A minibinder against ABC-three component system middle component 2

The starting design is an 85-residue minibinder that lays its first helix along the target, ABC-three component system middle component 2 from Actinomycetaceae, and also touches it with its second helix.

Target sequence: MTIRNLYNTDLSLASRITMILAARPHLARTQRMLVAIDFMATNAANFGMYSTNLHGNSIYSASELATRTQQIHQGIRFAVTRGLIDPQTTPTGIRFKINTTGEQFSRQLMNQYASEFRRAVESILPFVDSHSEDEVIKQVERQGLGTPEEGER

Starting design: NKEIEIIKNEIKPLKIPLTDPYLPIIDLEYEIETVEKKESKDKKKKEKKIKKLKAENKVETKEAKVLEKEVKKLKKKLKKLEKKQ

Predicted starting complex, target first:
């Protein structure tokens, strides 16, 4: 098992999702927002919001964002089926909110990675809280499509 | 006590499938996002696929909402009967 695989197991993905939702336990979030928050938190230095990137410094591509979307989808399914988060149907789509079991699970995550991930999430949440979903997702998609900005022509 | 047991038995199978009605919705929204982001040379085919998936997702969402309402009514009825104990 490689170090990269430890970050992307179903349990690891569900753990990150519960930590994201536990930071604002009254909010239900879409899959797209969970992808965006997770992407920014693991790459917070690239977004100017934290001093380090949790998964190393890399140039992101469209394939990495698509992989992250697949991973978050797997993590959401795991968290829902284990009763850690509650799905909510809304007119604009399904959303996920942490429940009491998920909050308890999140609090039991006490290793160094979990502590750093929570700090990274807290560093990006002011941006998330002050912007629309579309604005946040556009910021991530601009970075995740991932070439450093070249001059446009 | 007998009414409570009847209601608990009605709720028991609904507890097991409470997440099951949402799984198709979760999967359809992931598939829609994947198709939307995928570069496609045939825009007409891509648009038809997205429209079909969104229509399926609407059906699944309506069915999940019906089950949510039924479960909520049964839980409320059970809570009232347990208070009278």
């Amino acid at each position: 098992m490689t170090i990269r695989n430890l970050y992307n197991t179903d349990l690891s993905l569900a753990s990150r999702i519960t930590m994201i939702l536990a930071a604002r336990p009254h909010l239900a979030r879409t899959q797209r927002m969970l992808v965006a928050i997770d992407f920014m938190a693991t790459n917070a230095a690239n977004f100017g919001m934290y001093s380090t990137n949790l998964h190393g410094n890399s140039i992101y591509s469209a394939s990495e964002l698509a992989t992250r979307t697949q991973q978050i989808h797997q993590g959401i399914r795991f968290a829902v089926t284990r009763g850690l988060i509650d799905p909510q149907t809304t007119p604009t789509g399904i959303r996920f909110k942490i429940n009491t079991t998920g909050e308890q699970f999140s609090r039991q995550l006490m290793n160094q990675y979990a502590s750093e991930f929570r700090r990274a999430v807290e560093s990006i949440l002011p941006f998330v809280d002050s912007h629309s979903e579309d604005e946040v997702i556009k910021q991530v998609e601009r970075q995740g499509l991932g070439t450093p900005e070249e001059g446009e022509r | 006590n007998k009414e409570i047991e009847i209601i608990k038995n009605e709720i028991k199978p609904l507890k097991i499938p409470l997440t099951d009605p949402y799984l198709p919705i979760i999967d359809l929204e992931y598939e829609i996002e994947t198709v939307e982001k995928k570069e496609s040379k045939d825009k007409k085919k891509k648009e038809k696929k997205i429209k079909k998936l969104k229509a399926e997702n609407k059906v699944e969402t309506k069915e999940a909402k019906v089950l949510e309402k039924e479960v909520k009514k049964l839980k409320k009825k059970l809570k009232k009967l347990e208070k009278k104990q």

On helix 1, binder Tyr22, Ile25 and Ile26 cover a largely nonpolar patch that includes target Ile76, Pro87, Ile94 and Phe96. Binder Tyr30 lies against target Thr69, Gln70 and His73, while binder Asp27, Glu29, Glu33, Glu36 and Lys37 make polar contacts. On helix 2, binder Thr61 rests on target Thr89. All structures and binding effects described here come from computation, not measurement.

Trial 1. N9E replaces binder Asn9, a helix 1 residue with no steady target contact. Its predicted effect is to reduce binding, and it is dropped. The variant cannot be placed on the target with confidence, so contacts offer no explanation.

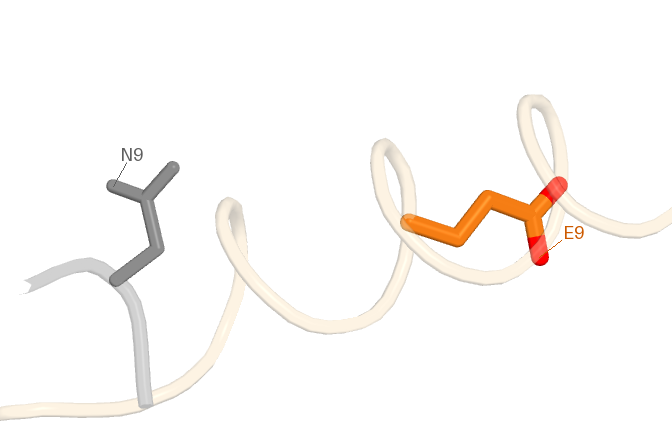
N9E laid onto the earlier design's pose, with the old side chain gray and the new one orange; target residues, blue in close-ups, are too distant to appear. Throughout, dashed lines are the polar contacts of just the one model drawn; the description keeps to bonds found in a majority of the models.

Trial 2. K65R changes binder Lys65 on helix 2, which only grazes target Thr89. The modelled interface is plausibly more stable, and the edit is kept. Arg65 lies against Thr89 and hydrogen-bonds to it, probably because its guanidinium group reaches the threonine more readily.

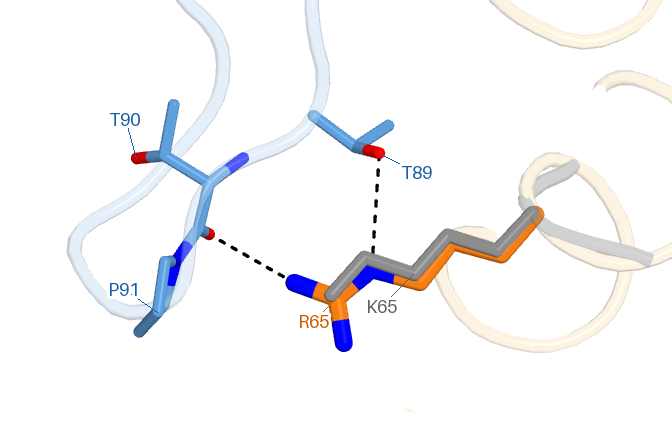
K65R beside target Thr89, Thr90 and Pro91.

Trial 3. E68A replaces binder Glu68 on helix 2, which hydrogen-bonds to target Thr89. Contact with the target is expected to weaken, and Glu68 stays. Ala68 makes no lasting contact, the binder shifts, and packing is lost between binder Thr19 and target Val80 and between binder Asp27 and target Arg77. The glutamate seems to help hold the binder in position.

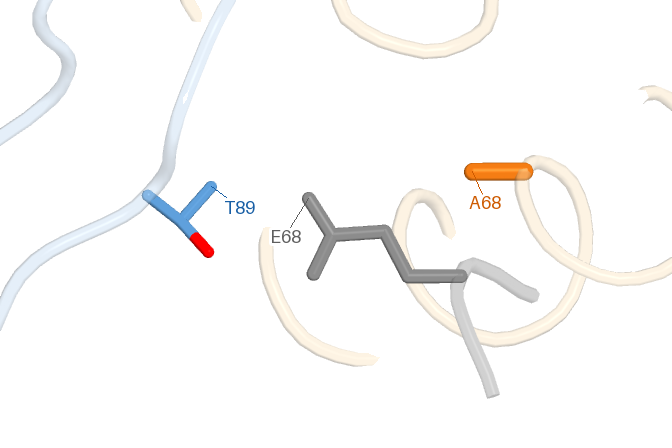
E68A beside target Thr89.

Trial 4. K75E reverses the charge of binder Lys75, on helix 2 away from the interface. Against the best design so far, it is predicted to give a better binder and is carried forward. Glu75 is also out of contact, but binder Ile26 now meets target Ile94, and binder Glu68 packs against target Thr89 and bonds to its backbone. Binder Tyr22 loses its packing with that threonine, and binder Arg65 its hydrogen bond. Any benefit is presumably indirect.

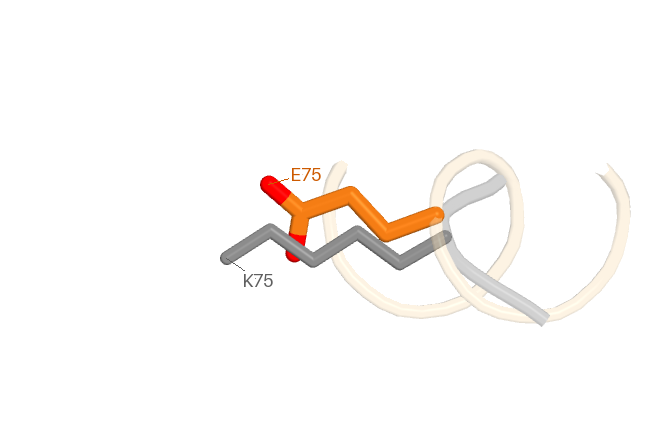
K75E with the old binder laid onto the new pose and no target residue near enough to draw.

Trial 5. P21I replaces binder Pro21 in helix 1, which has no stable contact with the target. In the model the edit boosts binding, and it is kept. Ile21 makes no steady contact either, but neighbouring Tyr22 gains a hydrogen bond to the backbone of target Pro87. Binder Glu29 meets target Gly93, while binder Thr19 leaves target Val80. Proline lacks the amide hydrogen used in helical bonding, so its removal may let this stretch settle better.

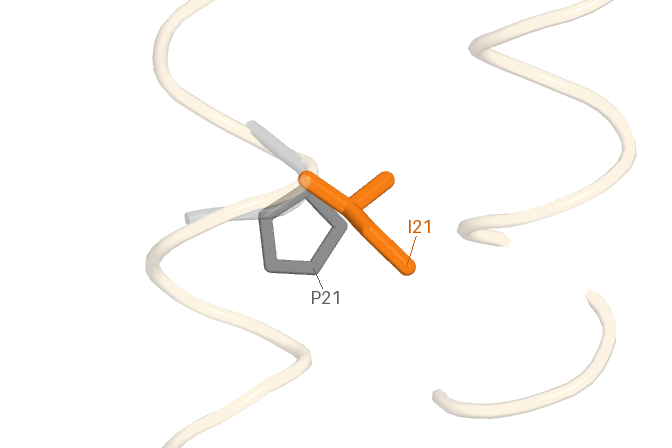
P21I, with no target residue close enough to show.

Trial 6. K84A trims binder Lys84, which sits at the end of helix 2 without a target partner. The computed interface is plausibly as stable as before, and the edit is not adopted. Ala84 likewise stays clear of the target.

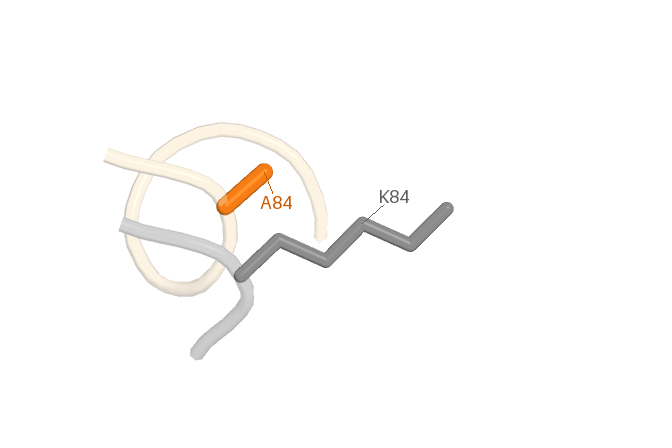
K84A, too far from the target for any of its residues to appear.

Trial 7. E33F replaces binder Glu33 on helix 1, which lies against target Arg32 in a salt bridge. Predicted binding persists about unchanged, so Glu33 remains. Phe33 packs against target Arg32 and Thr69, and the backbone of binder Ile26 gains a hydrogen bond to target Gln31. These contacts may offset the lost charge pair.

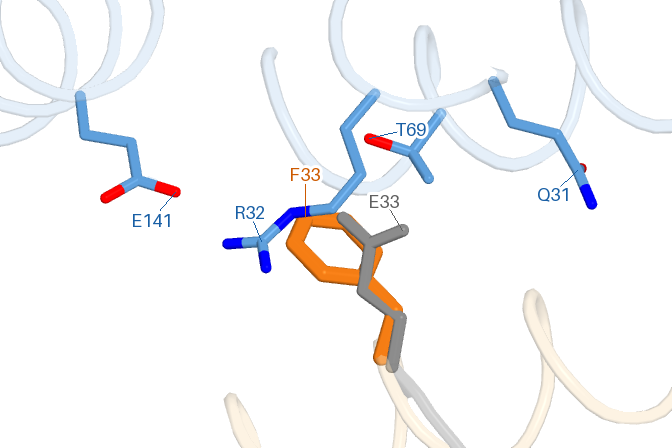
E33F among target Gln31, Arg32, Thr69 and Glu141.

Trial 8. E29S shortens binder Glu29 on helix 1, which lies over target Gly93 and Ile94 and hydrogen-bonds to the latter's backbone. The prediction is a poorer binder than the best design so far, and the edit is discarded. Ser29 only brushes Ile94 and appears too short to make the bond. Binder Tyr22 also loses target Ile94, and binder Lys37 parts from target Arg32 and Glu141.

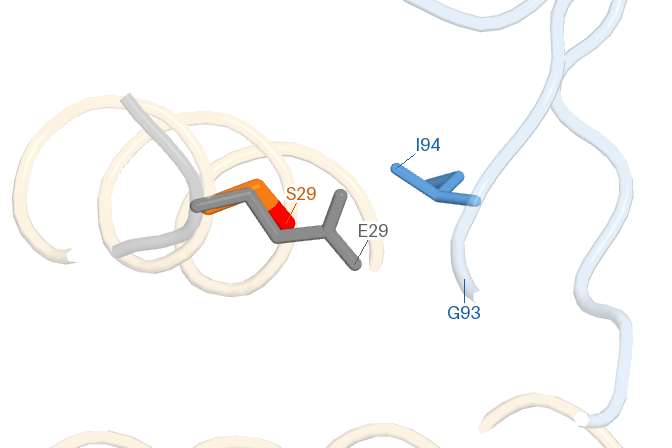
E29S beside target Gly93 and Ile94.

Trial 9. K37T changes binder Lys37 on helix 1, which forms a salt bridge with target Glu141 but sits near the like-charged target Arg32. The edit leaves modelled binding essentially as it was and is not kept. Thr37 has no steady contact, so losing an attraction and a repulsion together may roughly cancel.

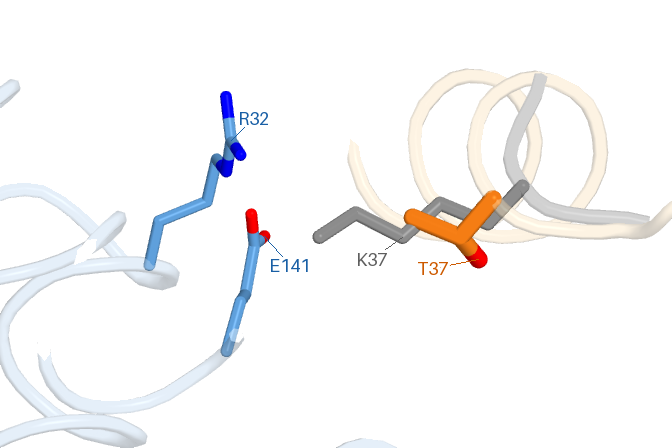
K37T with target Arg32 and Glu141.

Trial 10. R65N replaces binder Arg65 on helix 2, which in the current model both touches and hydrogen-bonds to target Thr89. The interface is predicted to be about as stable as before, and Arg65 stays. Asn65 keeps the bond without the packing, suggesting that a smaller polar group suffices here.

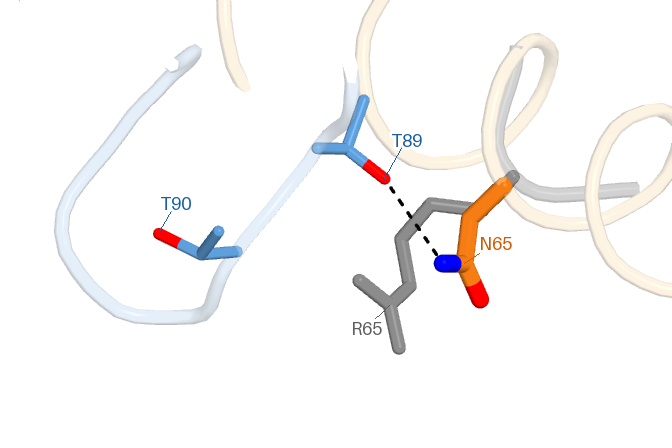
R65N beside target Thr89 and Thr90.

Trial 11. A64V enlarges binder Ala64 on helix 2, which lightly touches target Thr89. Binding is expected to weaken, and the edit is dropped. Val64 does pack against Thr89, so the contacts alone do not explain the loss. Valine's lower helix propensity is one possible cause.

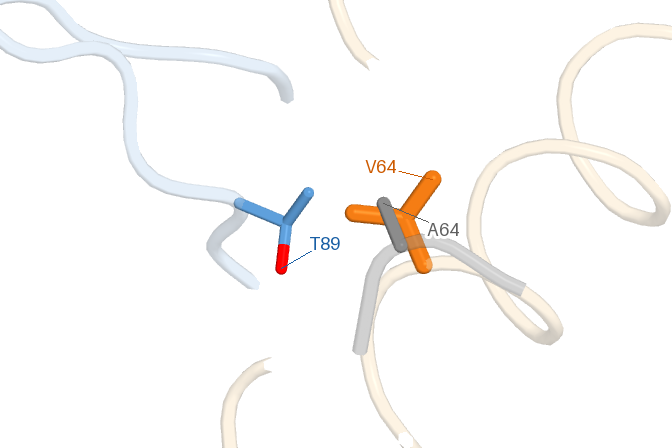
A64V next to target Thr89.

Trial 12. D27H replaces binder Asp27 on helix 1, which hydrogen-bonds to target His73 and forms a salt bridge with target Arg77. The variant is predicted to be a far poorer binder than the best design so far and is set aside. No reliable bound arrangement emerges. Histidine is bulkier and lacks the negative charge that probably secures this spot.

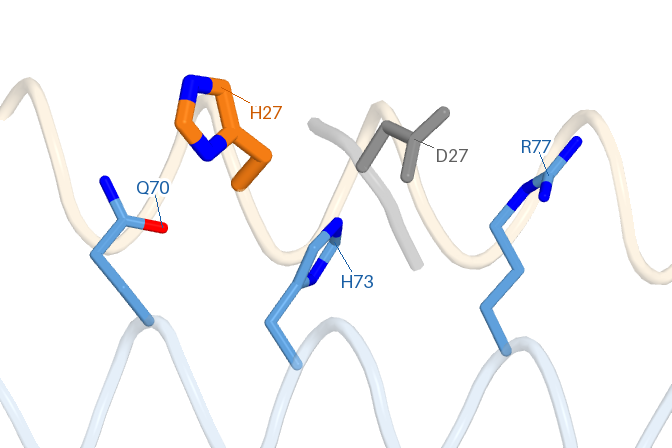
D27H among target Gln70, His73 and Arg77.

Trial 13. E29F puts an aromatic ring in place of binder Glu29, which covers target Gly93 and Ile94 and bonds to the backbone there. The computed effect is to reduce binding sharply, so Glu29 is retained. Phe29 touches only Gly93, and binder Tyr22 and Lys37 lose the same contacts as with serine. The missing backbone bond is again a likely cause.

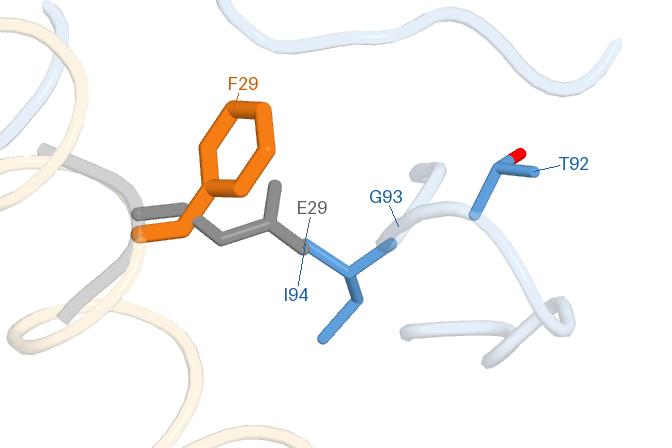
E29F beside target Thr92, Gly93 and Ile94.

Trial 14. I26V shortens binder Ile26 on helix 1, which nestles against target Ile76, Ile94 and Phe96. The modelled interface is plausibly about as stable as before, and the edit is not taken up. Val26 holds Ile76 and Phe96 but not Ile94, while binder Leu23 picks up target Val80. The patch seems to tolerate a slightly smaller aliphatic group.

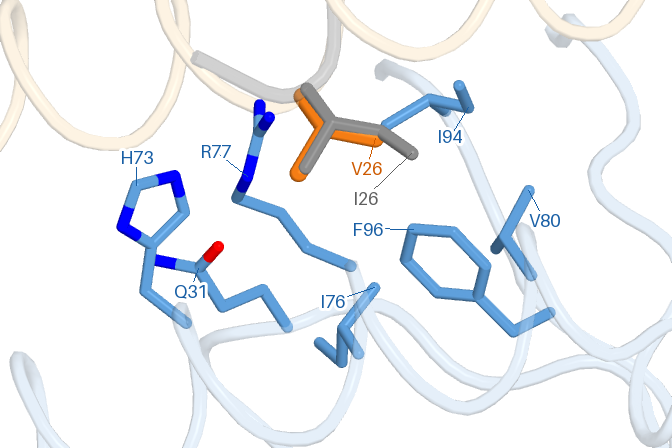
I26V amid target residues including Ile76, Val80, Ile94 and Phe96.

Trial 15. E29W places tryptophan at binder position 29, where glutamate contacts target Gly93 and bonds to the backbone of target Ile94. The hold on the target is predicted to weaken, and the edit is rejected. Trp29 spreads over target Thr92, Gly93 and Ile94. Binder Tyr22 trades target Ile94 for Thr89, binder Ile26 gains target Val80, and binder Lys37 again loses its partners. The added packing apparently cannot replace the backbone bond.

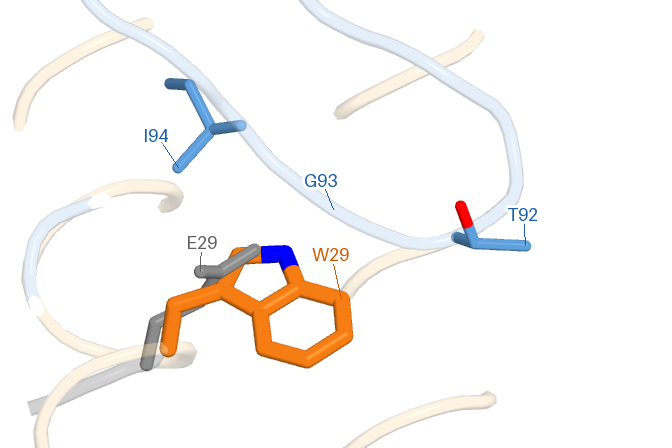
E29W with target Thr92, Gly93 and Ile94.

Trial 16. E68D shortens binder Glu68, which now rests on target Gln88 and Thr89 and hydrogen-bonds to that threonine's side chain and backbone. A far poorer binder than the best design so far is predicted, and Glu68 stays. Asp68 has no steady contact. Binder Tyr22 gains packing with target Thr89 but loses its bond to target Pro87, and binder Glu29 leaves target Gly93. Together with E68A, this suggests that the carboxylate needs glutamate's reach.

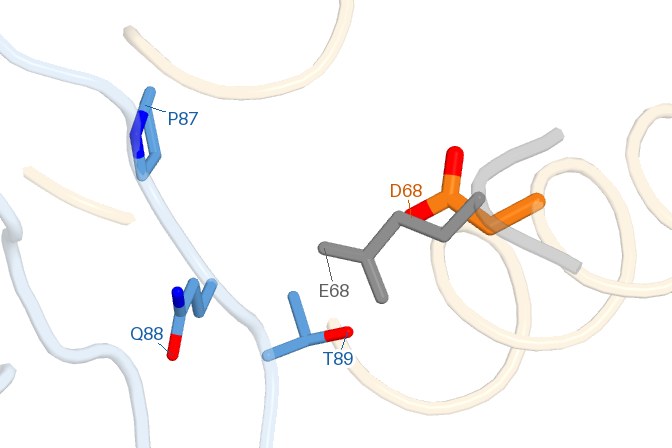
E68D beside target Pro87, Gln88 and Thr89.

Trial 17. P13A replaces binder Pro13, a helix 1 residue outside the interface. The edit boosts predicted binding and is carried forward. Ala13 makes no steady contact either, so contacts do not account for the gain. Alanine favors helices and may make this one more regular.

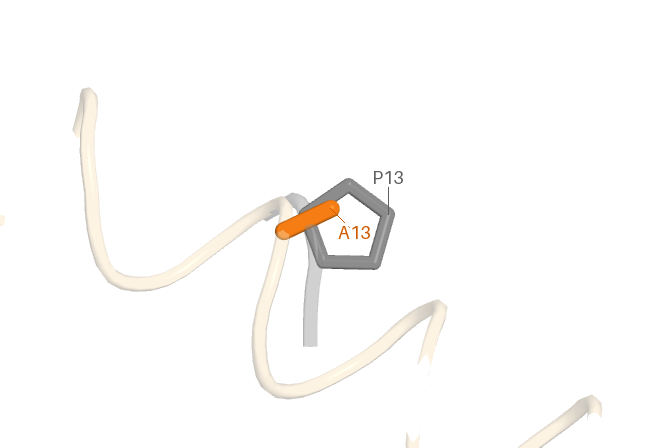
P13A, with no target residue within drawing distance.

Trial 18. D27Y substitutes tyrosine for binder Asp27, the partner of target His73 and Arg77. The computed interface is plausibly far less stable, and the edit is discarded. As with histidine, the binder's placement becomes uncertain, which supports the inference that this site needs a small acidic group.

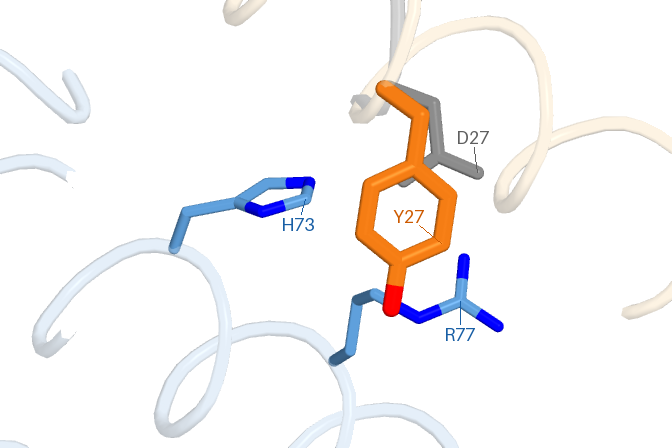
D27Y laid onto the earlier design's pose, beside target His73 and Arg77.

Trial 19. I26Y enlarges binder Ile26, which at this stage rests on target Ile76 and Phe96. Binding is expected to weaken greatly, and Ile26 remains. Tyr26 keeps those partners, reaches target Gln31, His73 and Arg77, and hydrogen-bonds to Gln31. Binder Tyr22 and Leu23 gain target Gln88 and Val80, respectively. The added contacts do not explain the loss, though the large, polar-tipped ring may crowd the partners of binder Asp27.

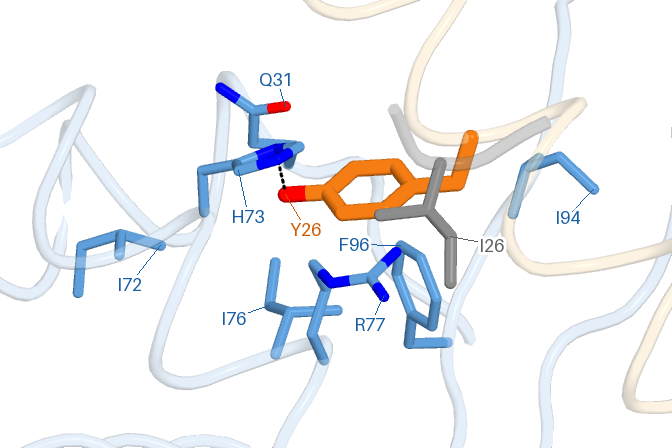
I26Y amid target residues including Gln31, His73, Ile76, Arg77 and Phe96.

The best design overall carries P13A+P21I+K65R+K75E. It is predicted to bind far better than the starting design, and its interface is modelled with confidence.

Final design: NKEIEIIKNEIKALKIPLTDIYLPIIDLEYEIETVEKKESKDKKKKEKKIKKLKAENKVETKEARVLEKEVKKLEKKLKKLEKKQ

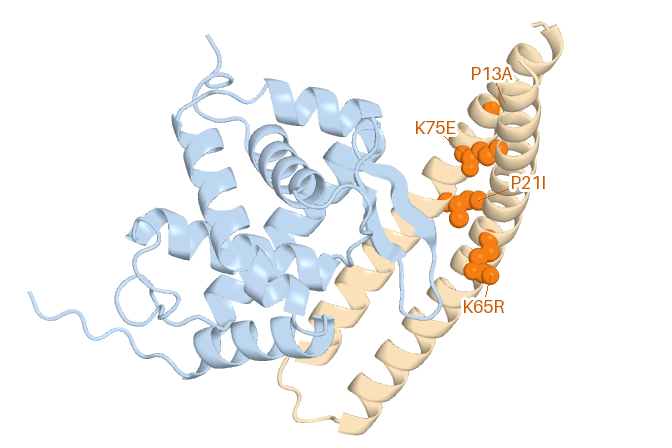
The final complex, with the target pale blue, the binder pale orange and the side chains of P13A+P21I+K65R+K75E as orange spheres.

The predictions favor a binder with precisely placed acidic side chains: Asp27 facing target His73 and Arg77, Glu29 reaching the backbone of target Ile94, and Glu68 reaching target Thr89. Binder position 26 suits isoleucine or valine against target Ile76 and Phe96. Binder Tyr22, Leu23, Ile25, Tyr30 and Thr61 supply further packing, although no trial varies them. There is more latitude at binder positions 33 (glutamate or phenylalanine), 37 (lysine or threonine) and 65 (arginine or asparagine), and Arg65 is not among the final model's steady contacts.

Away from the interface, the predictions favor replacing the helix 1 prolines at binder positions 13 and 21 and placing glutamate at 75. They disfavor aromatic rings at binder positions 26, 27 and 29, shorter side chains at 29 and 68, valine at 64 and glutamate at 9, even where such an edit adds contact with the target.